A protein surface that mixes acidic and hydrophobic side chains poses a chemical dilemma: a partner must cover the greasy groups without stranding nearby carboxylates and backbone atoms away from water. The site considered here, a stretch of helix and loop on a redox-active protein from the Asgard group, was such a surface. Nothing was tested at the bench, and all structures and effects on binding were computed.

Target sequence: MSDIINEAKKYWENGFNCSQAAACGILDYYGYKQQSNVLKKALLPFGGGIGERSICGSLTGALAGLSSILHERGIEKDTIYKMTKKLKERFKEEIGTLYCKEILLEFTLPDGSIEFNTPGRRKTCDNTVFQAVSIVKEIIDAL

The starting design, a 63-residue minibinder: QVTKAEYLRVRRLQRRYLRRLAYWRRKRGPGGPPSEEEIEDAETLAALDAILDTPDFRRVAAQ

Predicted starting complex, target first:
């Protein structure tokens, strides 16, 4: 069982969106509490694929958290791009897409509405958060 | 040839059509014949189930 998932749950299960939960869970796990507090505020608008069902919030949060840590550790720009590219590729491999709209497709009804208040939808979004933070842990630990 | 991303995409569609059929049934209520929309969605679901049952898709699903 990964402790990084438990750090993300502290936010995810307490009213924070997927972007906030991923970023802050990652940053708290590695001891970057100050950056975690900054990103907690900055990433509020990134939930729900920036409110447009675009890029999954778990991915945007994980990208922000990963980049923040790499910068704090003095990793140069080209390497940060390489590592964040790896995160996006691994996320697409595990989830099948980067886009919130595609992830939630199975919950769309014929009238165009989305069944948000179901355990299945919550479990699907849980998996995006947990996969995103786990991939970041793998990337950072391999340094 | 079938990637994990392709498998997940088809599986999401299959689950979508299961949900759509449940929606049509609730809207219709008990009894009576299925609507045209319900019949069309059932046919789509059958096609998606057939794709998922092919050897290549079954192989990826078992991973």
């Amino acid at each position: 069982m990964s402790d990084i998932i438990n750090e993300a749950k502290k936010y995810w299960e307490n009213g924070f969106n997927c972007s906030q939960a991923a970023a802050c869970g990652i940053l708290d796990y590695y001891g970057y509490k100050q950056q975690s507090n900054v990103l907690k505020k900055a990433l509020l608008p990134f939930g729900g694929g920036i409110g447009e069902r675009s890029i999954c919030g778990s991915l945007t949060g994980a990208l922000a958290g990963l980049s923040s840590i790499l910068h704090e550790r003095g990793i140069e720009k080209d390497t940060i791009y390489k590592m964040t590219k790896k995160l996006k590729e691994r996320f697409k491999e595990e989830i099948g897409t980067l886009y919130c709209k595609e992830i939630l497709l199975e919950f769309t009804l014929p009238d165009g509405s989305i069944e948000f208040n179901t355990p299945g939808r919550r479990k699907t979004c849980d998996n995006t958060v947990f996969q995103a933070v786990s991939i970041v842990k793998e990337i950072i630990d391999a340094l | 040839q079938v990637t994990k991303a392709e498998y997940l995409r088809v599986r999401r569609l299959q689950r979508r059509y299961l949900r759509r059929l449940a929606y049509w049934r609730r809207k219709r209520g008990p009894g009576g014949p299925p609507s045209e929309e319900e019949i069309e969605d059932a046919e789509t679901l059958a096609a998606l189930d057939a794709i998922l049952d092919t050897p290549d898709f079954r192989r990826v699903a078992a991973q």

The binder met the target through its first helix, running from Lys4, paired with target Glu94, to Trp24, resting on target Pro110. Below, residues numbered above 90 belong to the target and the rest to the binder. Each variant was made from, and compared with, the best design up to that point, called the parent sequence.

The first variant was p.Arg16Leu/p.Ala22Glu. Arg16 had lain against target Leu105 and Glu106 and hydrogen-bonded to Thr108, while Ala22 had no lasting contact. The variant ranked higher and became the parent sequence. Leu16 packed against the same residues without the hydrogen bond, and Arg12 shifted from Ile103 to Leu105. A compact hydrophobic side chain plausibly suited this patch, although Glu22, itself clear of the target, may have contributed.

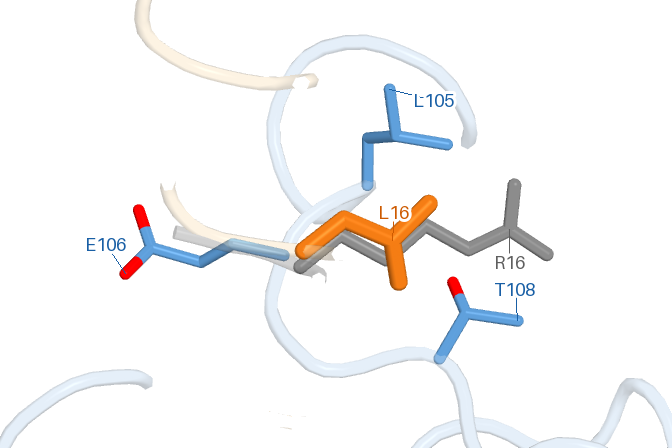
The p.Arg16Leu swap beside target Leu105, Glu106 and Thr108, with the old side chain gray, the new one orange and target residues blue. Throughout, dashed lines are the polar contacts of just the one model drawn; only those that persist from model to model count as bonds in the text.

In p.Arg12Met, the residue replaced had hydrogen-bonded to the backbone of target Ile95 and leaned on Leu105. Predicted binding was weaker. Met12 settled against Thr97 instead, and farther along the helix Arg19 lost its hold on the Glu106 backbone and on Phe107. Methionine cannot donate a side-chain hydrogen bond, so the swap probably removed an anchor that positioned the helix.

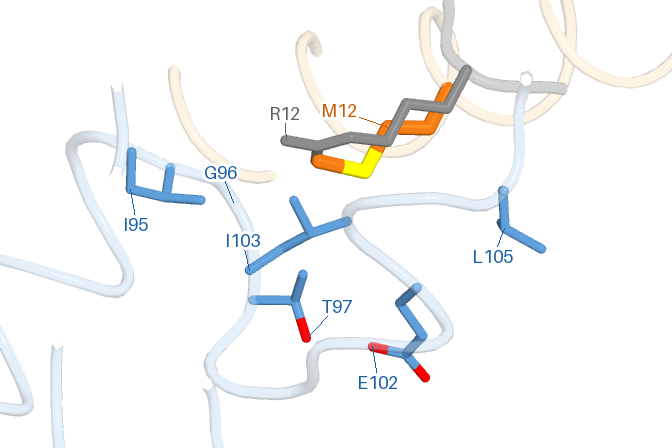
The p.Arg12Met swap among target Ile95, Thr97, Ile103 and Leu105.

The pair p.Arg12Ser/p.Leu16Ala shortened the same arginine along with the leucine that covered target Leu105, Glu106 and Thr108. It ranked lower. Ser12 only grazed Glu102 and Glu106, Ala16 reached Leu105 alone, and Arg19 again lost its backbone hydrogen bond. The small side chains seemed unable to span the gap, though their separate costs were unknown.

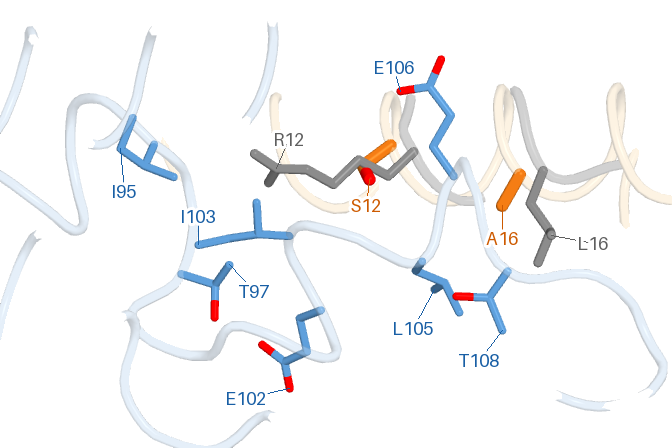
The p.Arg12Ser/p.Leu16Ala swaps near target Ile95, Glu102, Leu105 and Glu106.

With p.Leu16Asp, an acid took the place of the leucine on that patch. The variant ranked far worse, and no reliable bound arrangement emerged. Aspartate has a similar branching pattern to leucine, but its charge would be costly to bury against target Leu105 and would be expected to repel Glu106.

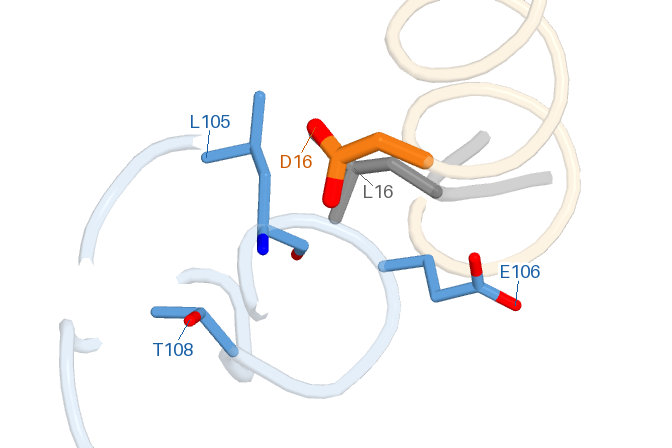
The p.Leu16Asp swap with target Leu105, Glu106 and Thr108.

A broader change, p.Arg12Gly/p.Leu16Phe/p.Arg19Asn/p.Trp24Arg, altered Arg12 and Leu16 again. It also replaced Arg19, which held target Glu106 by a salt bridge and a backbone hydrogen bond and touched Phe107, and Trp24, which lay on Pro110. Predicted binding was much weaker, and the binder could not be placed with confidence. So much of the contact face had changed that no single swap could be blamed.

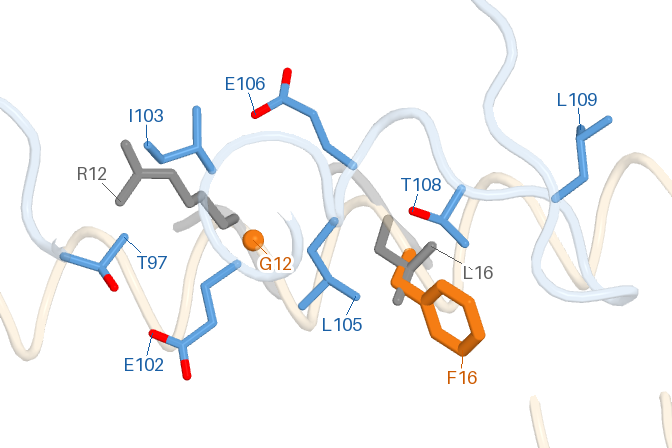
The p.Arg12Gly/p.Leu16Phe swaps near target Ile103, Leu105, Glu106 and Thr108.

In p.Leu13Phe/p.Tyr23Glu, the outgoing leucine had touched target Leu105 and the tyrosine had rested on Pro110. This variant ranked far lower, leaving the geometry of the complex uncertain. Glutamate would be a poor substitute for an aromatic ring against proline, and phenylalanine may have crowded Leu105, but neither idea was tested alone.

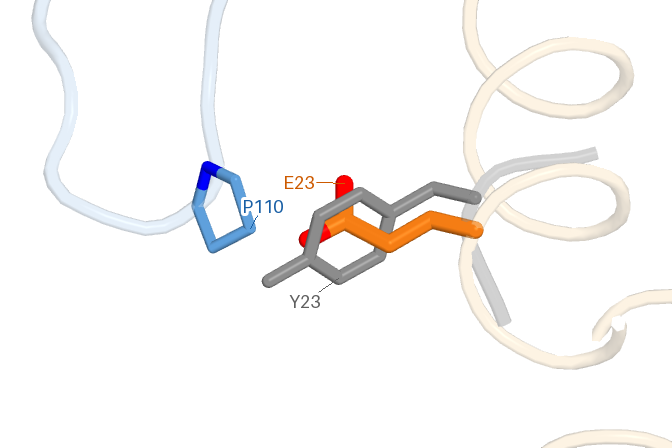
The p.Tyr23Glu swap beside target Pro110.

Next came p.Leu8Ile/p.Arg9Gln/p.Leu13Glu/p.Leu18Lys. Leu8 had packed on target Ile95 and Leu13 on Leu105, whereas Arg9 and Leu18 had no regular partners. The modelled interaction became much stronger, and this variant took over as the parent sequence. Ile8 covered Gly96 as well as Ile95, while Gln9 lay against Glu102 and hydrogen-bonded to its backbone. Arg12 gained packing and a backbone hydrogen bond at Ile103. Glu13 merely brushed Leu105, and Lys18 stayed clear of the target. A closer fit to the target's main chain was a likely explanation, but the credit belonged to the swaps as a group.

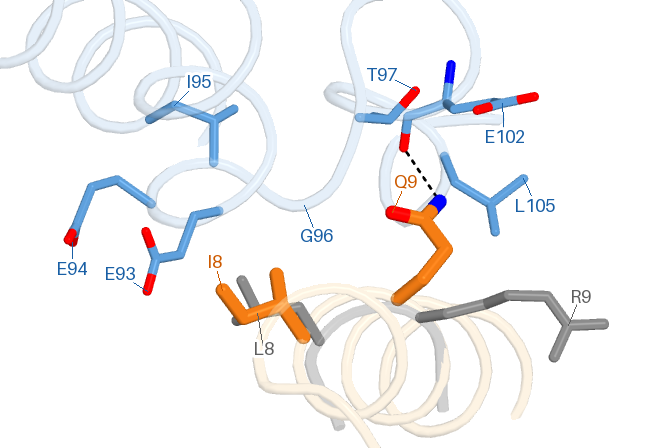
The p.Leu8Ile/p.Arg9Gln swaps near target Ile95, Gly96 and Glu102.

The variant p.Leu16Met/p.Arg19Glu replaced the leucine now sitting on target Leu105 and Glu106, and the arginine that bonded to the Glu106 backbone and paired with Glu115. It was predicted to bind far worse. Met16 kept the leucine's contacts, but Glu19 hardly reached Glu106. Charge reversal was the likelier culprit, since it removed a hydrogen-bond donor and set an acid among acids, though methionine could not be cleared.

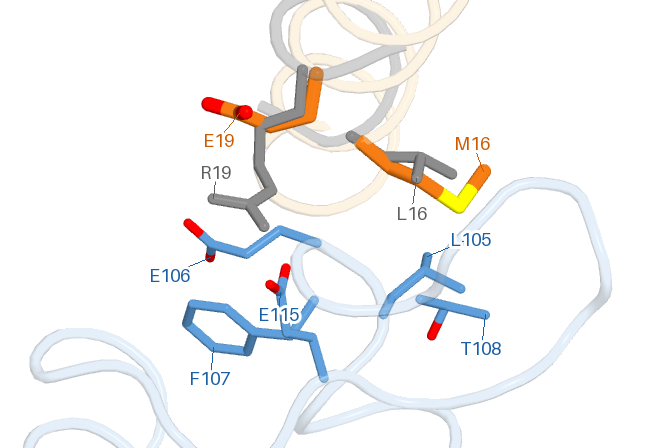
The p.Leu16Met/p.Arg19Glu swaps with target Leu105, Glu106, Phe107 and Glu115.

In p.Gln9Thr/p.Leu16Tyr, the glutamine bonded to target Glu102 was exchanged together with the leucine on Leu105 and Glu106. The ranking fell sharply. Thr9 made only glancing contact with Gly96, and Arg12 lost its hydrogen bond to Ile103. Tyr16 kept the leucine's partners and added Thr108, so wider contact was no guarantee of improvement. Threonine may have been too short to reach Glu102, or the ring may have displaced the helix.

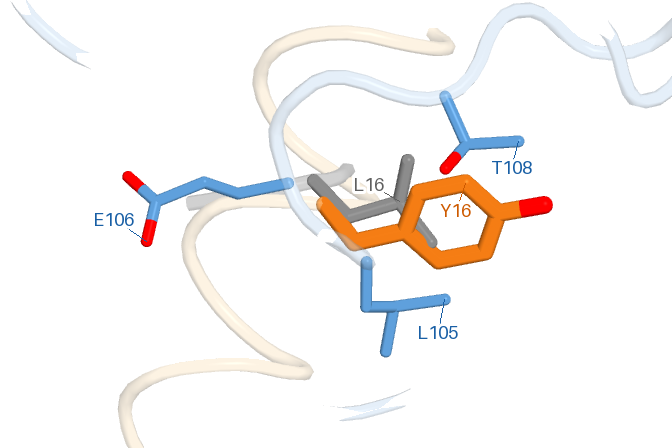
The p.Leu16Tyr swap beside target Leu105, Glu106 and Thr108.

The swap p.Phe57Tyr added a hydroxyl to a third-helix residue that had no steady contact with the target. Predicted binding was essentially unchanged, and the parent sequence was kept. Tyr57 also stayed off the interface. Arg19 traded its salt bridge with target Glu115 for one with Glu106, suggesting that either acid could serve.

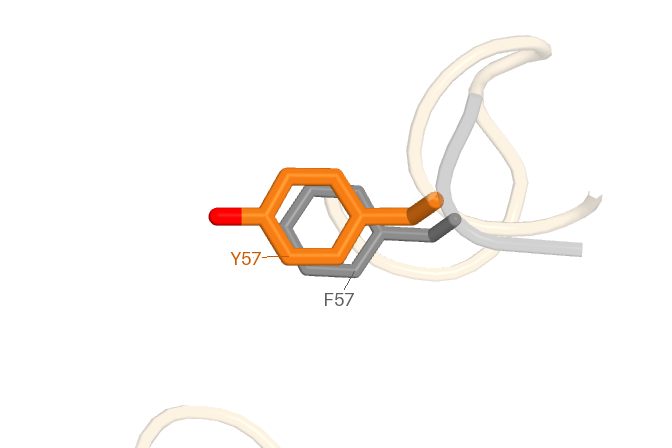
The p.Phe57Tyr swap, with no target residue near enough to be drawn.

At the binder's amino terminus, p.Gln1Asn shortened a loop residue that lacked a target partner. The variant ranked about level with the parent sequence and was not adopted. Asn1 likewise found no partner, as might be expected of a conservative change outside the site.

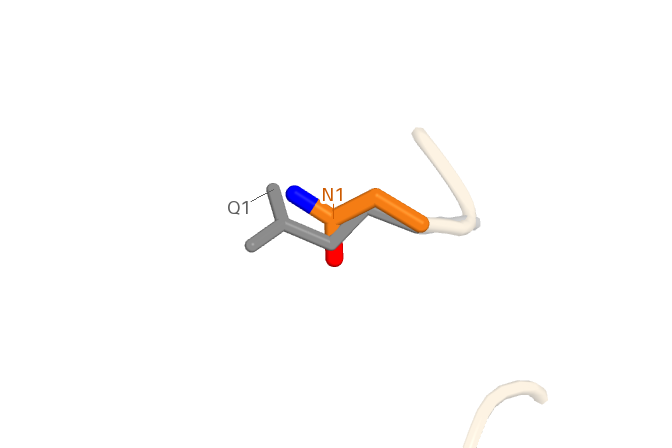
The p.Gln1Asn swap, with no target residue close enough to show.

The swap p.Leu16Ile exchanged the leucine on target Leu105 and Glu106 for its isomer. Predicted binding was far weaker, with no dependable placement of the binder. Because size and hydrophobicity were preserved, shape was the probable cause. Isoleucine branches at the beta carbon, next to the backbone, where it may fit this patch poorly and is somewhat less favorable in a helix.

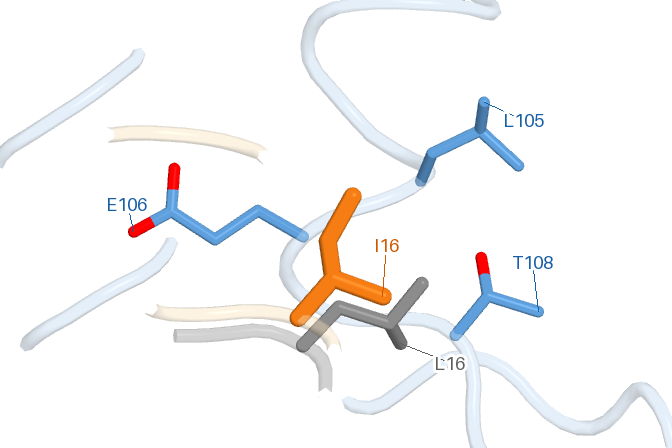
The p.Leu16Ile swap with target Leu105, Glu106 and Thr108.

In p.Ala5Val/p.Arg12Lys, the alanine had nestled against target Lys92 and Gly96. The arginine had bridged the backbones of Ile95 and Ile103 while packing on Ile103 and Leu105. The variant ranked much lower. Val5 kept the alanine's contacts, but Lys12 retained only the hydrogen bond to Ile103, and Gln9 moved from Glu102 to Gly96. Positive charge alone was apparently not enough, since lysine lacks the broad guanidinium group that can bridge separate carbonyls. The added bulk of valine may also have mattered.

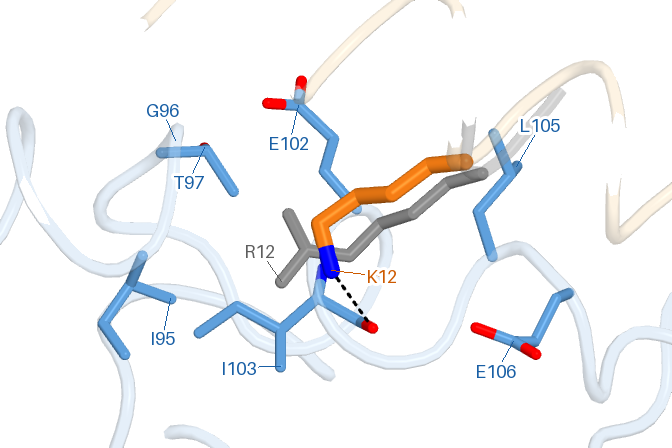
The p.Arg12Lys swap among target Ile95, Glu102, Ile103 and Leu105.

With p.Tyr7Gly, the first helix lost a ring that had no persistent contact with the target. The modelled interaction got stronger, and the variant became the parent sequence. Gly7 made no contact either, and the only interface change was the loss of the salt bridge between Arg19 and target Glu115. The contacts did not explain the gain, and glycine usually destabilizes a helix.

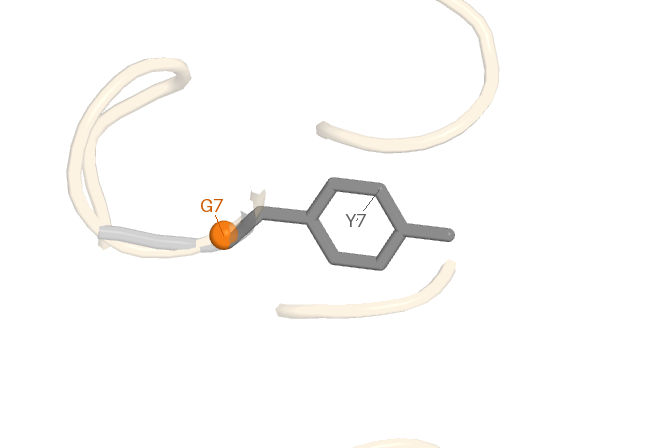
The p.Tyr7Gly swap, with no target residue within drawing range.

The variant p.Ile8Leu/p.Gln9Arg/p.Glu13Gln/p.Gly32Ala restored the starting residues at positions 8 and 9. Ile8 had covered target Ile95 and Gly96, Gln9 had bonded to Glu102, Glu13 had skimmed Leu105, and Gly32 lay in a loop off the interface. It ranked far worse. Leu8 and Gln13 kept their predecessors' contacts, but Arg9 found no stable partner. Ala5 slipped off Lys92 and Arg19 off Phe107, although Arg19 regained Glu115. Losing the glutamine's hydrogen bond was a plausible cause, but it was not isolated.

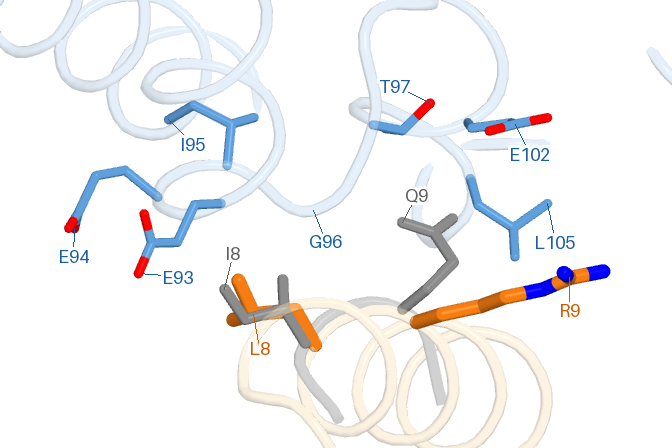
The p.Ile8Leu/p.Gln9Arg swaps near target Ile95, Gly96 and Glu102.

In p.Ile8Leu/p.Gln9Arg/p.Glu13Lys/p.Leu16Tyr, the same reversions came with a charge reversal at position 13 and replacement of the leucine on target Leu105 and Glu106. Predicted binding was much weaker. Leu8 still covered Ile95 and Gly96, Lys13 only skimmed Leu105, and Arg9 bonded to the backbone of Gly96 rather than Glu102. Tyr16 touched Leu105 and Thr108 but left Glu106. Arg12 lost its hydrogen bond to Ile103, as in the other variant that changed Gln9 and introduced Tyr16, hinting that one or both changes unsettled the middle of the helix.

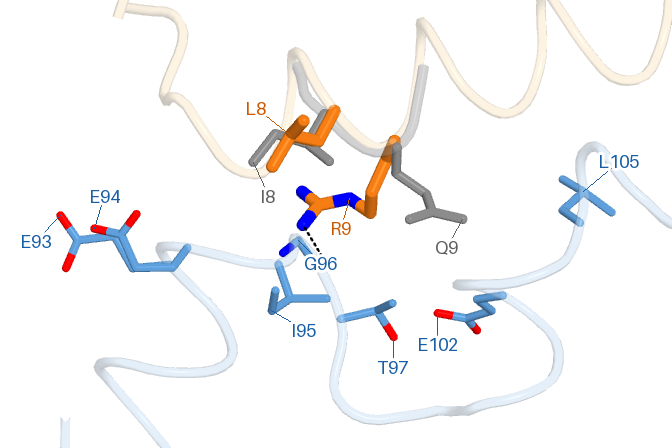
The p.Ile8Leu/p.Gln9Arg swaps with target Ile95, Gly96, Thr97 and Glu102.

The best design overall was the one completed by the glycine swap, differing from the start by p.Tyr7Gly/p.Leu8Ile/p.Arg9Gln/p.Leu13Glu/p.Arg16Leu/p.Leu18Lys/p.Ala22Glu. It ranked far higher than the starting design, and its interface was predicted with confidence.

Final sequence: QVTKAEGIQVRREQRLYKRRLEYWRRKRGPGGPPSEEEIEDAETLAALDAILDTPDFRRVAAQ

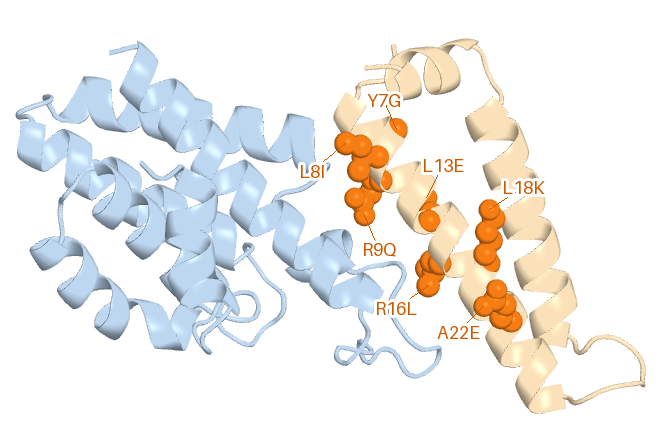
The whole final complex, with the target pale blue, the binder pale orange and side chains that differ from the start as orange spheres.

For this target, the predictions favored a helix that combined backbone hydrogen bonds with closely fitted hydrophobic packing. Its core was arginine at binder position 12, bridging the main chain of target Ile95 and Ile103, and leucine at 16, against Leu105 and Glu106. Glutamine at 9, bonded to Glu102, and arginine at 19, holding Glu106 and Phe107, flanked that core, though neither was varied alone. The ends were held by Lys4 at target Glu94, a small Ala5 and an aliphatic Ile8 near Gly96, and aromatic Tyr23 and Trp24 on Pro110. Position 13 did not need to be hydrophobic. The predictions argued against replacing Arg12, even with lysine, and against an acidic or beta-branched residue at 16. With less certainty, because other swaps came with them, they also disfavored small or aromatic residues at 16, the loss of Gln9, and acids at 19 or 23.